The target was a YbaY family lipoprotein from Mesorhizobium.

Target sequence: MSSPDINGSIDFVDGPPSRPVDISVRLEDTTMLDAPSIVMAETHYRLEPGSTQPVAFVLSVPDEAVEERRQYTLSARAGYLPAGADDASFGTVLSYPWRLGSKTPQRLRLHSFDRD

Starting minibinder sequence: DYYLKKIKYIAKNPNPQERLDAVKNLVQQARRSEVSPEEYQEIINEIKKKLPDVYEELKEKIQ

Structure prediction before any mutation:
């Protein structure tokens, strides 16, 4: 039994971006603190100014790739377009753990890092 | 400087367990991103400065 899709929403808590952004949503294996995380799935969305909030996301994770004994975490970040090697201007701050078989819609809160 | 900004926001969270979990994930993501040794040290120093309780708990695994 498996649920290959993770469903949820992206909420820009400091207000929507004023310019077009690329939103990246990732599921990562974060089991080992002393090792890099491993990206298990990633998807991208383009968000234009004035678009409806919150932004829905779907992340497809093959059932055979996920193990119950591993720890998985969702995260998201967004950066202004045009895309490049630039740093993200928005990102999740909290840890969003995810467990195999969860059907709970995930609400990822992105904070603006430009308000510094 | 993305990770340094995240540390600032983590430090504002009053929940100790949420702060700890967030820092663990941040370090793993920084390792994934292959930040320079200099940037990694800046990240660790900022955790020590702004989140000393978290630093003390994690220091043997994140140094």

All structures and binding outcomes here were predicted by computer, and none was measured in the lab.

## Variant 1

The starting design, the first incumbent, received Lys24 to Arg, Gln29 to Arg, Arg32 to Lys and Leu58 to Ile. On the target, Lys24 had rested against Leu33, Leu58 had grazed it, Gln29 had hydrogen-bonded to Glu28, and Arg32 had lain against Val39.

These changes were predicted to weaken binding greatly. Arg29 formed a salt bridge with the target's Glu28 but approached its Arg26 and Arg77, and several contacts with its Leu33 vanished. Charge repulsion and lost packing probably both contributed.

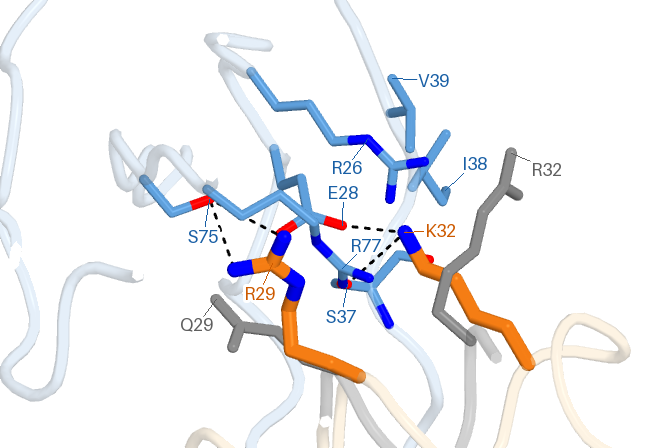
Gln29 to Arg and Arg32 to Lys near the target's Arg26, Glu28, Ser37 and Arg77, with old side chains gray, new ones orange and target residues blue. Each close-up shows one of several predicted models, with close polar atoms joined by dashes; the text follows the consensus of the predictions, so the two can differ.

## Variant 2

Helix 2 received Asn25 to Ala, Gln28 to Glu and Arg31 to Lys. Asn25 had hydrogen-bonded to the target's Ser95. Gln28 and Arg31 had gripped the target's Thr30–Ser37 loop, Gln28 through packing and hydrogen bonds to its backbone, Arg31 along Asp34, Ala35 and Pro36.

Against the incumbent, this was predicted to be a poorer binder. Ala25 touched the target's Leu94, but the loop was almost entirely released. Unlike glutamine, a charged glutamate cannot donate hydrogen bonds to backbone carbonyls, which may explain part of the loss.

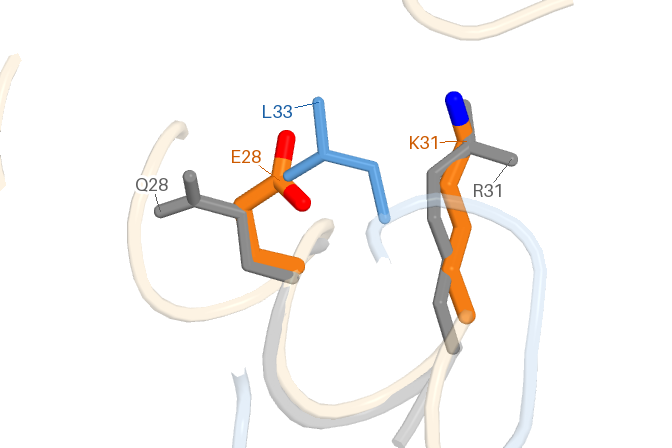
Gln28 to Glu and Arg31 to Lys near the target's Leu33, with the old binder overlaid on the new pose.

## Variant 3

The only change was Arg32 to Tyr, at a helix 2 position that had touched the target's Val39.

Following it, the binder was expected to hold the target less tightly. Tyr32 still met Val39, and the contacts offered no clear explanation.

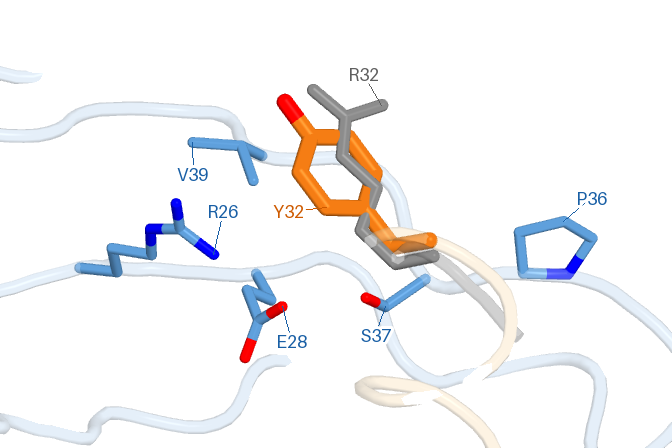
Arg32 to Tyr among the target's Glu28, Pro36, Ser37 and Val39.

## Variant 4

Arg32 to Tyr returned with Asp21 to Asn and Ile62 to Trp. On the target, Arg32 had touched Val39, Asp21 had brushed Ser95, and Ile62 had packed against Leu33.

The predicted binding outlook was strongly negative. Tyr32 shifted to the target's Pro36, while Trp62, Lys24 and Lys61 all lacked contact with its Leu33. The bulky tryptophan may have disrupted the cluster around that leucine.

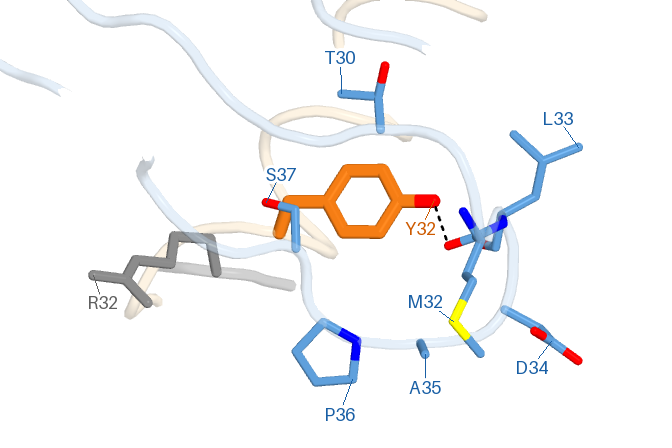
Arg32 to Tyr beside the target's loop from Thr30 to Ser37.

## Variant 5

Ser33 to Asp altered a helix 2 residue that had made no stable contact with the target.

In the computational screen, it was predicted to strengthen binding, and this variant became the incumbent. Asp33 formed salt bridges with the target's Arg26 and Arg77, so the gain likely came from placing a negative charge beside this positive patch.

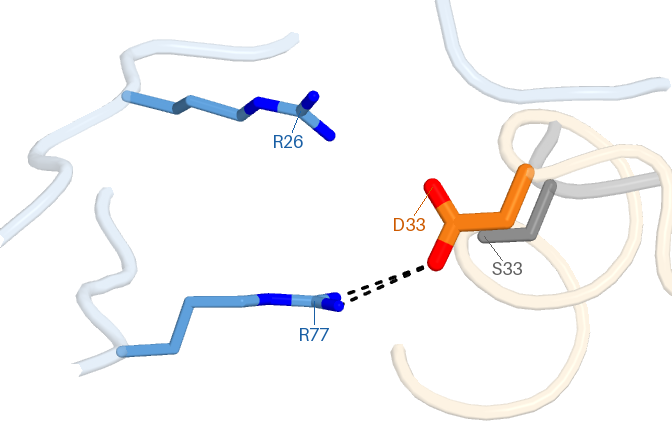
Ser33 to Asp beside the target's Arg26 and Arg77.

## Variant 6

The changes were Tyr3 to Phe, Gln28 to Arg and Arg32 to Met. Tyr3 had hydrogen-bonded to the target's Arg77, Gln28 had held its loop, and Arg32 had touched its Ser37 and Val39.

Compared with the incumbent, this was modelled as a much poorer binder. Phe3 lost the hydrogen bond, whereas Met32 kept its packing. Arg28 retained some loop contacts but lost the target's Ser37, including a backbone-to-backbone hydrogen bond, perhaps because it was too long for the site.

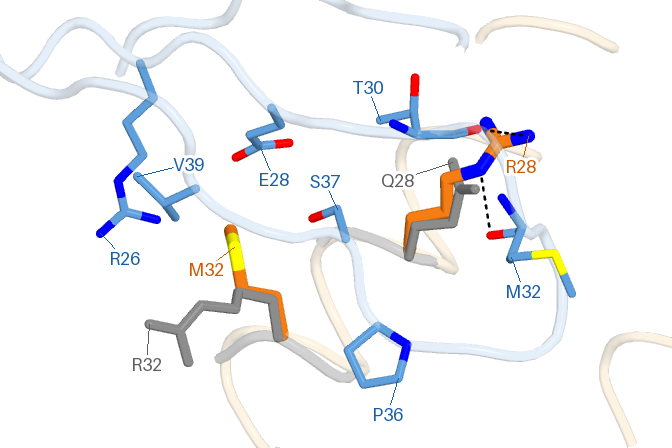
Gln28 to Arg and Arg32 to Met near the target's Thr30, Met32, Ser37 and Val39.

## Variant 7

Asp21 to Asn was tried alone, where the aspartate had only skimmed the target's Ser95.

Afterward, the binder was expected to bind about as tightly as the incumbent, which stayed. Asn21 made the same faint contact, suggesting that charge mattered little here.

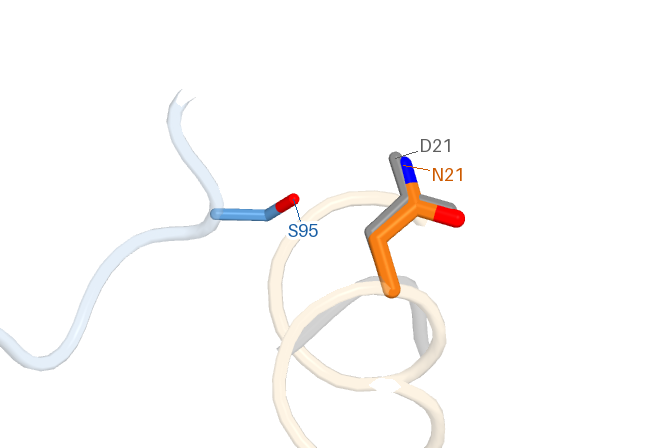
Asp21 to Asn near the target's Ser95.

## Variant 8

This variant combined Tyr2 to Leu, Ile10 to Phe and Arg31 to Ile. On the target, Tyr2 had nestled against Arg77, Ala88 and Phe113, Ile10 against Val93, and Arg31 along Asp34 to Pro36.

The computed outlook for binding was very poor. No reliable binding position emerged, so the loss could not be traced to particular contacts.

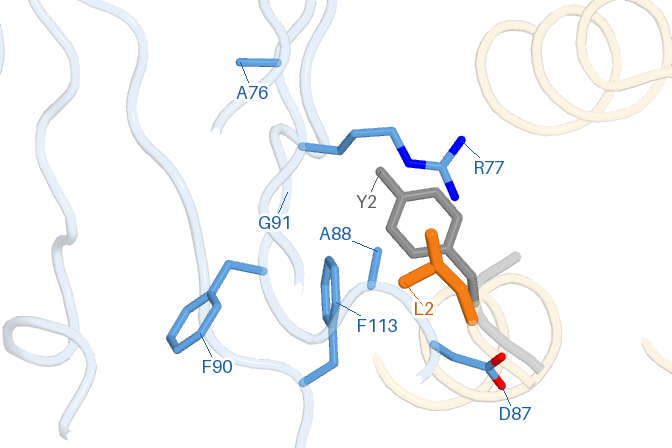
Tyr2 to Leu near the target's Arg77, Ala88 and Phe113.

## Variant 9

Tyr2 to Glu, Tyr9 to Thr and Arg31 to Leu came together. Tyr2 and Arg31 had the contacts just described, while Tyr9 had covered the target's Val93 and Phe113 and hydrogen-bonded to its Ser112 backbone.

The set was predicted to weaken binding sharply. Glu2 gained a salt bridge to the target's Arg77 but lost Ala88, Thr9 lost Phe113, and Leu31 lost Asp34. The binder's Lys6 also lost its hydrogen bond to the target's Thr92 backbone. One salt bridge apparently could not offset all this.

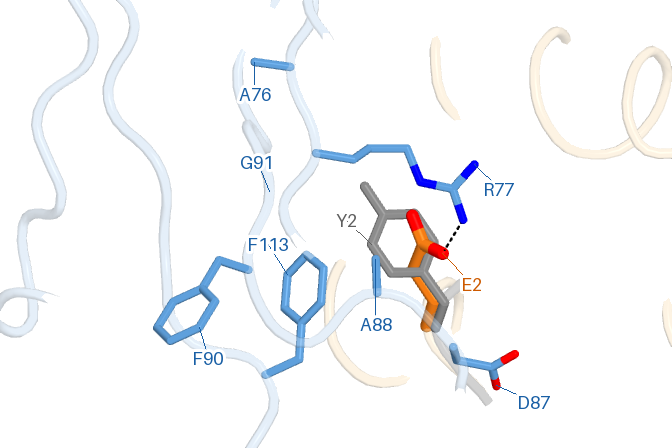
Tyr2 to Glu near the target's Arg77, Ala88 and Phe113.

## Variant 10

The changes were Lys5 to Thr, Gln28 to Met, Arg32 to Asn and Asn45 to Asp. On the target, Lys5 had touched Phe113, Gln28 the loop, and Arg32 Ser37 and Val39. Asn45, in helix 3, had no steady partner.

Against the incumbent, this was predicted to be a better binder, and it took over. Thr5 kept its contact, and Asp45 made none. Met28 packed against the target's Thr30, Met32, Leu33 and Ser37, preserving the backbone pairing with Ser37, while Asn32 hydrogen-bonded to that serine's backbone. A snugger fit to the loop was plausible, though no change was isolated.

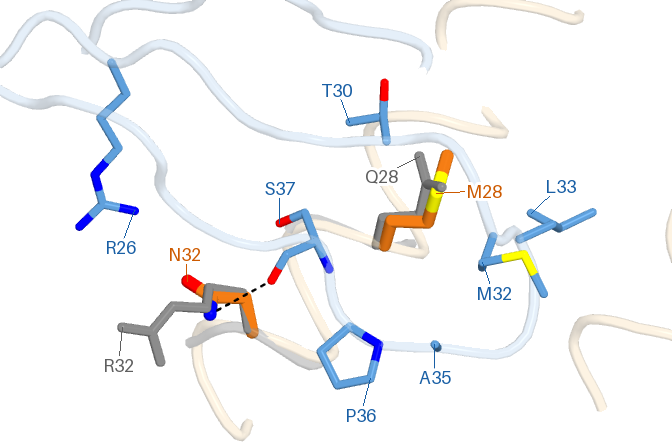
Gln28 to Met and Arg32 to Asn against the target's Thr30, Met32, Leu33 and Ser37.

## Variant 11

The binder's N-terminal end received Asp1 to Ser, Tyr3 to Phe and Tyr9 to Leu. On the target, Asp1 had grazed Asp87, Tyr3 had hydrogen-bonded to Arg77, and Tyr9 had contacted Val93 and His111 through Phe113.

With these changes, the binder was expected to bind more tightly, and it became the incumbent. Both tyrosine hydrogen bonds disappeared, but Leu9 still packed against the target's Val93 and Phe113, and Glu18 gained contact with its Leu94. Nonpolar fit may have mattered more than those bonds, and removing a negative charge near the target's Asp87 may have helped.

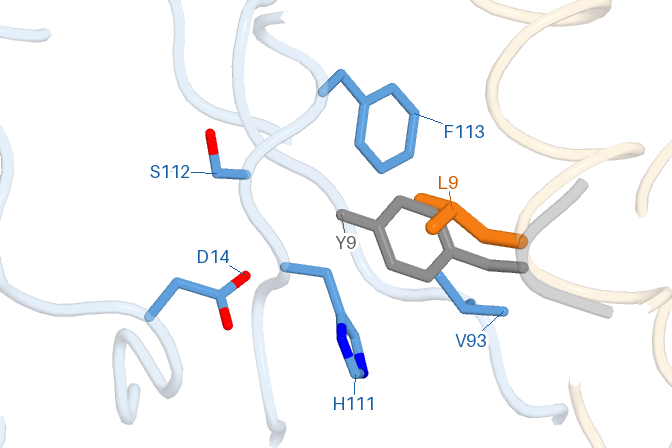
Tyr9 to Leu near the target's Val93, His111, Ser112 and Phe113.

## Variant 12

This variant carried Lys6 to Tyr, Gln29 to Arg, Leu58 to Ile and Lys61 to Arg. On the target, Lys6 had bonded to the Thr92 backbone and touched Phe113, Gln29 had bonded to Glu28, Leu58 and Lys61 had flanked Leu33, and Lys61 had also met Asp34.

Its predicted binding outlook was strongly negative. The binder could not be placed with confidence, leaving the cause open, although Arg29 and Ile58 had also appeared in variant 1.

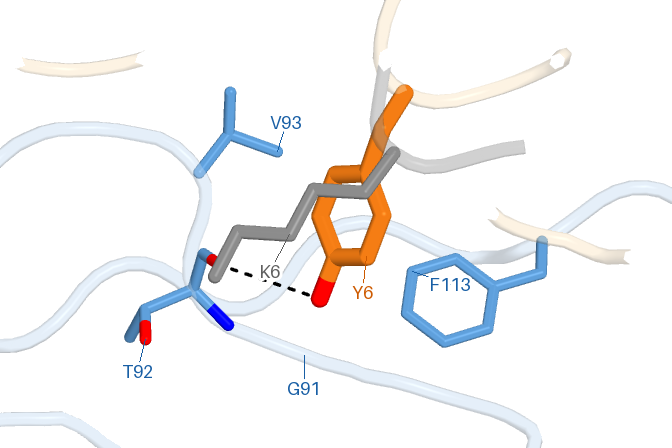
Lys6 to Tyr near the target's Thr92, Val93 and Phe113.

## Variant 13

The changes were Asn25 to His, Asn32 to Gln and Lys50 to Arg. Asn25 had contacted the target's Thr73 and Ser95, Asn32 its Ser37, and Lys50 nothing consistently.

The screen predicted essentially unchanged binding, so the incumbent stayed. His25 hydrogen-bonded to the target's Glu28 instead of Ser95, and Gln32 moved to its Val39. These exchanges seemed to balance out.

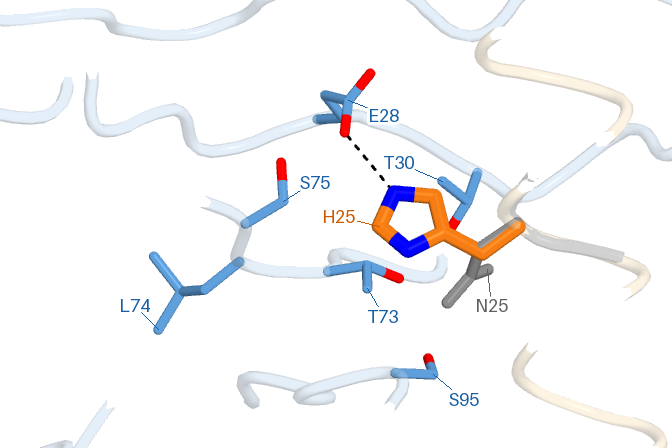
Asn25 to His near the target's Glu28, Thr73 and Ser95.

## Variant 14

Leu9 to Met joined Met28 to Glu and Arg31 to Leu. Leu9 had covered the target's Val93 and Phe113, and the other two had held its loop.

Relative to the incumbent, this was predicted to be a far poorer binder. Most contacts survived and Met9 added the target's His111, but Glu28 lost one hydrogen bond to its Ser37 and Leu31 lost its Asp34. Removing a positive charge near that aspartate while pressing a negative one into the loop was a possible cause.

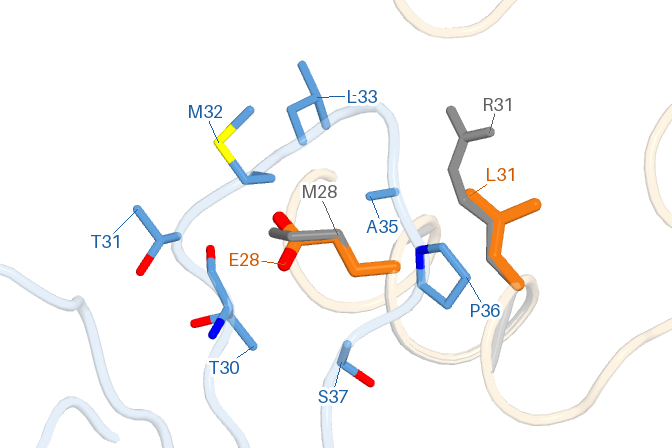
Met28 to Glu and Arg31 to Leu along the target's loop from Thr30 to Ser37.

## Variant 15

The changes were Phe3 to Gln, Ile10 to Leu, Glu18 to Asp and Asp33 to Leu. On the target, Phe3 had brushed Arg77, Ile10 had touched Val93, Glu18 had met Leu94, and Asp33 had paired with Arg26 and Arg77.

The variant was expected to bind about as tightly as the incumbent, which remained. Both salt bridges vanished, while Leu10 kept its contact and Ala22 picked up the target's Leu94. The bridges thus seemed dispensable in this setting, perhaps offset by new packing.

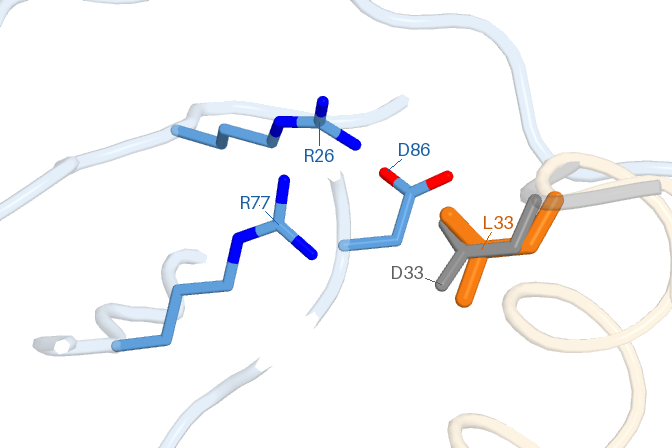
Asp33 to Leu near the target's Arg26, Arg77 and Asp86.

## Variant 16

Phe3 to Leu, Asn25 to Arg and Ile62 to Met were combined. On the target, Phe3 had skimmed Arg77, Asn25 had touched Thr73 and hydrogen-bonded to Ser95, and Ile62 had packed against Leu33.

The modelled binding outlook was much worse. Arg25 packed without that hydrogen bond, and Met62 left the target's Leu33. The binder's Tyr2 and Met28 also lost packing, suggesting that the long arginine or the altered end of helix 4 had unseated the binder.

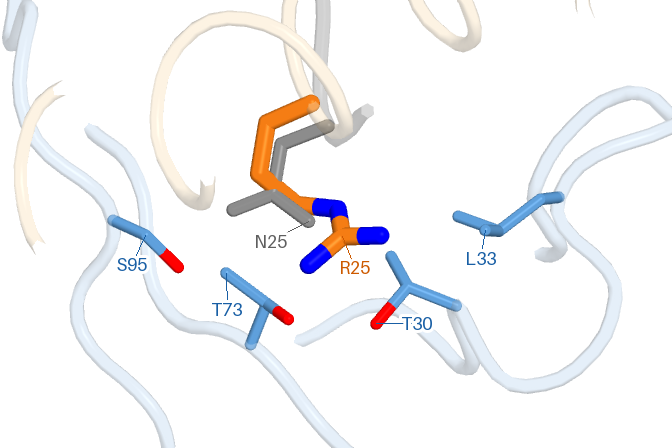
Asn25 to Arg near the target's Thr30, Thr73 and Ser95.

## The final design and what the target favors

Variant 11 was the best overall, with a confidently modelled interface and far better predicted binding than the start. It carried all the changes from variants 5, 10 and 11.

Final sequence: SYFLTKIKLIAKNPNPQERLDAVKNLVMQARNDEVSPEEYQEIIDEIKKKLPDVYEELKEKIQ

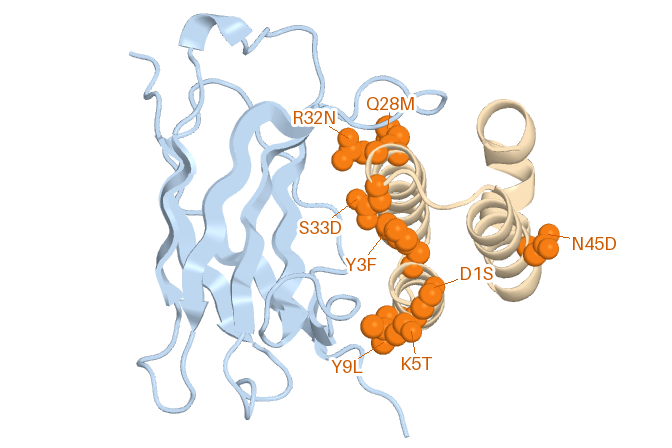
The final complex, with the target pale blue, the binder pale orange and side chains that differ from the start as orange spheres.

Most changes came in groups, so preferences at single positions remained inferences. In helix 1, the predictions favored aromatic Tyr2, Lys6 bonded to the target's Thr92 backbone, and leucine at 9 with an aliphatic residue at 10 over the target's Val93 and Phe113 patch.

In helix 2, they favored uncharged Met28, Arg31 and an amide at 32 against the target's loop and neighbouring Val39, with moderately sized polar residues at 25 and 29. Asp33 helped opposite the target's arginines but was replaceable in one combination. The binder's Lys24, Leu58, Lys61 and Ile62 enclosed the target's Leu33.

The predictions argued against charge at binder position 28, arginine at 25 or 29, tyrosine at 32, replacing Tyr2 or Arg31, and disturbing the packing around the target's Leu33.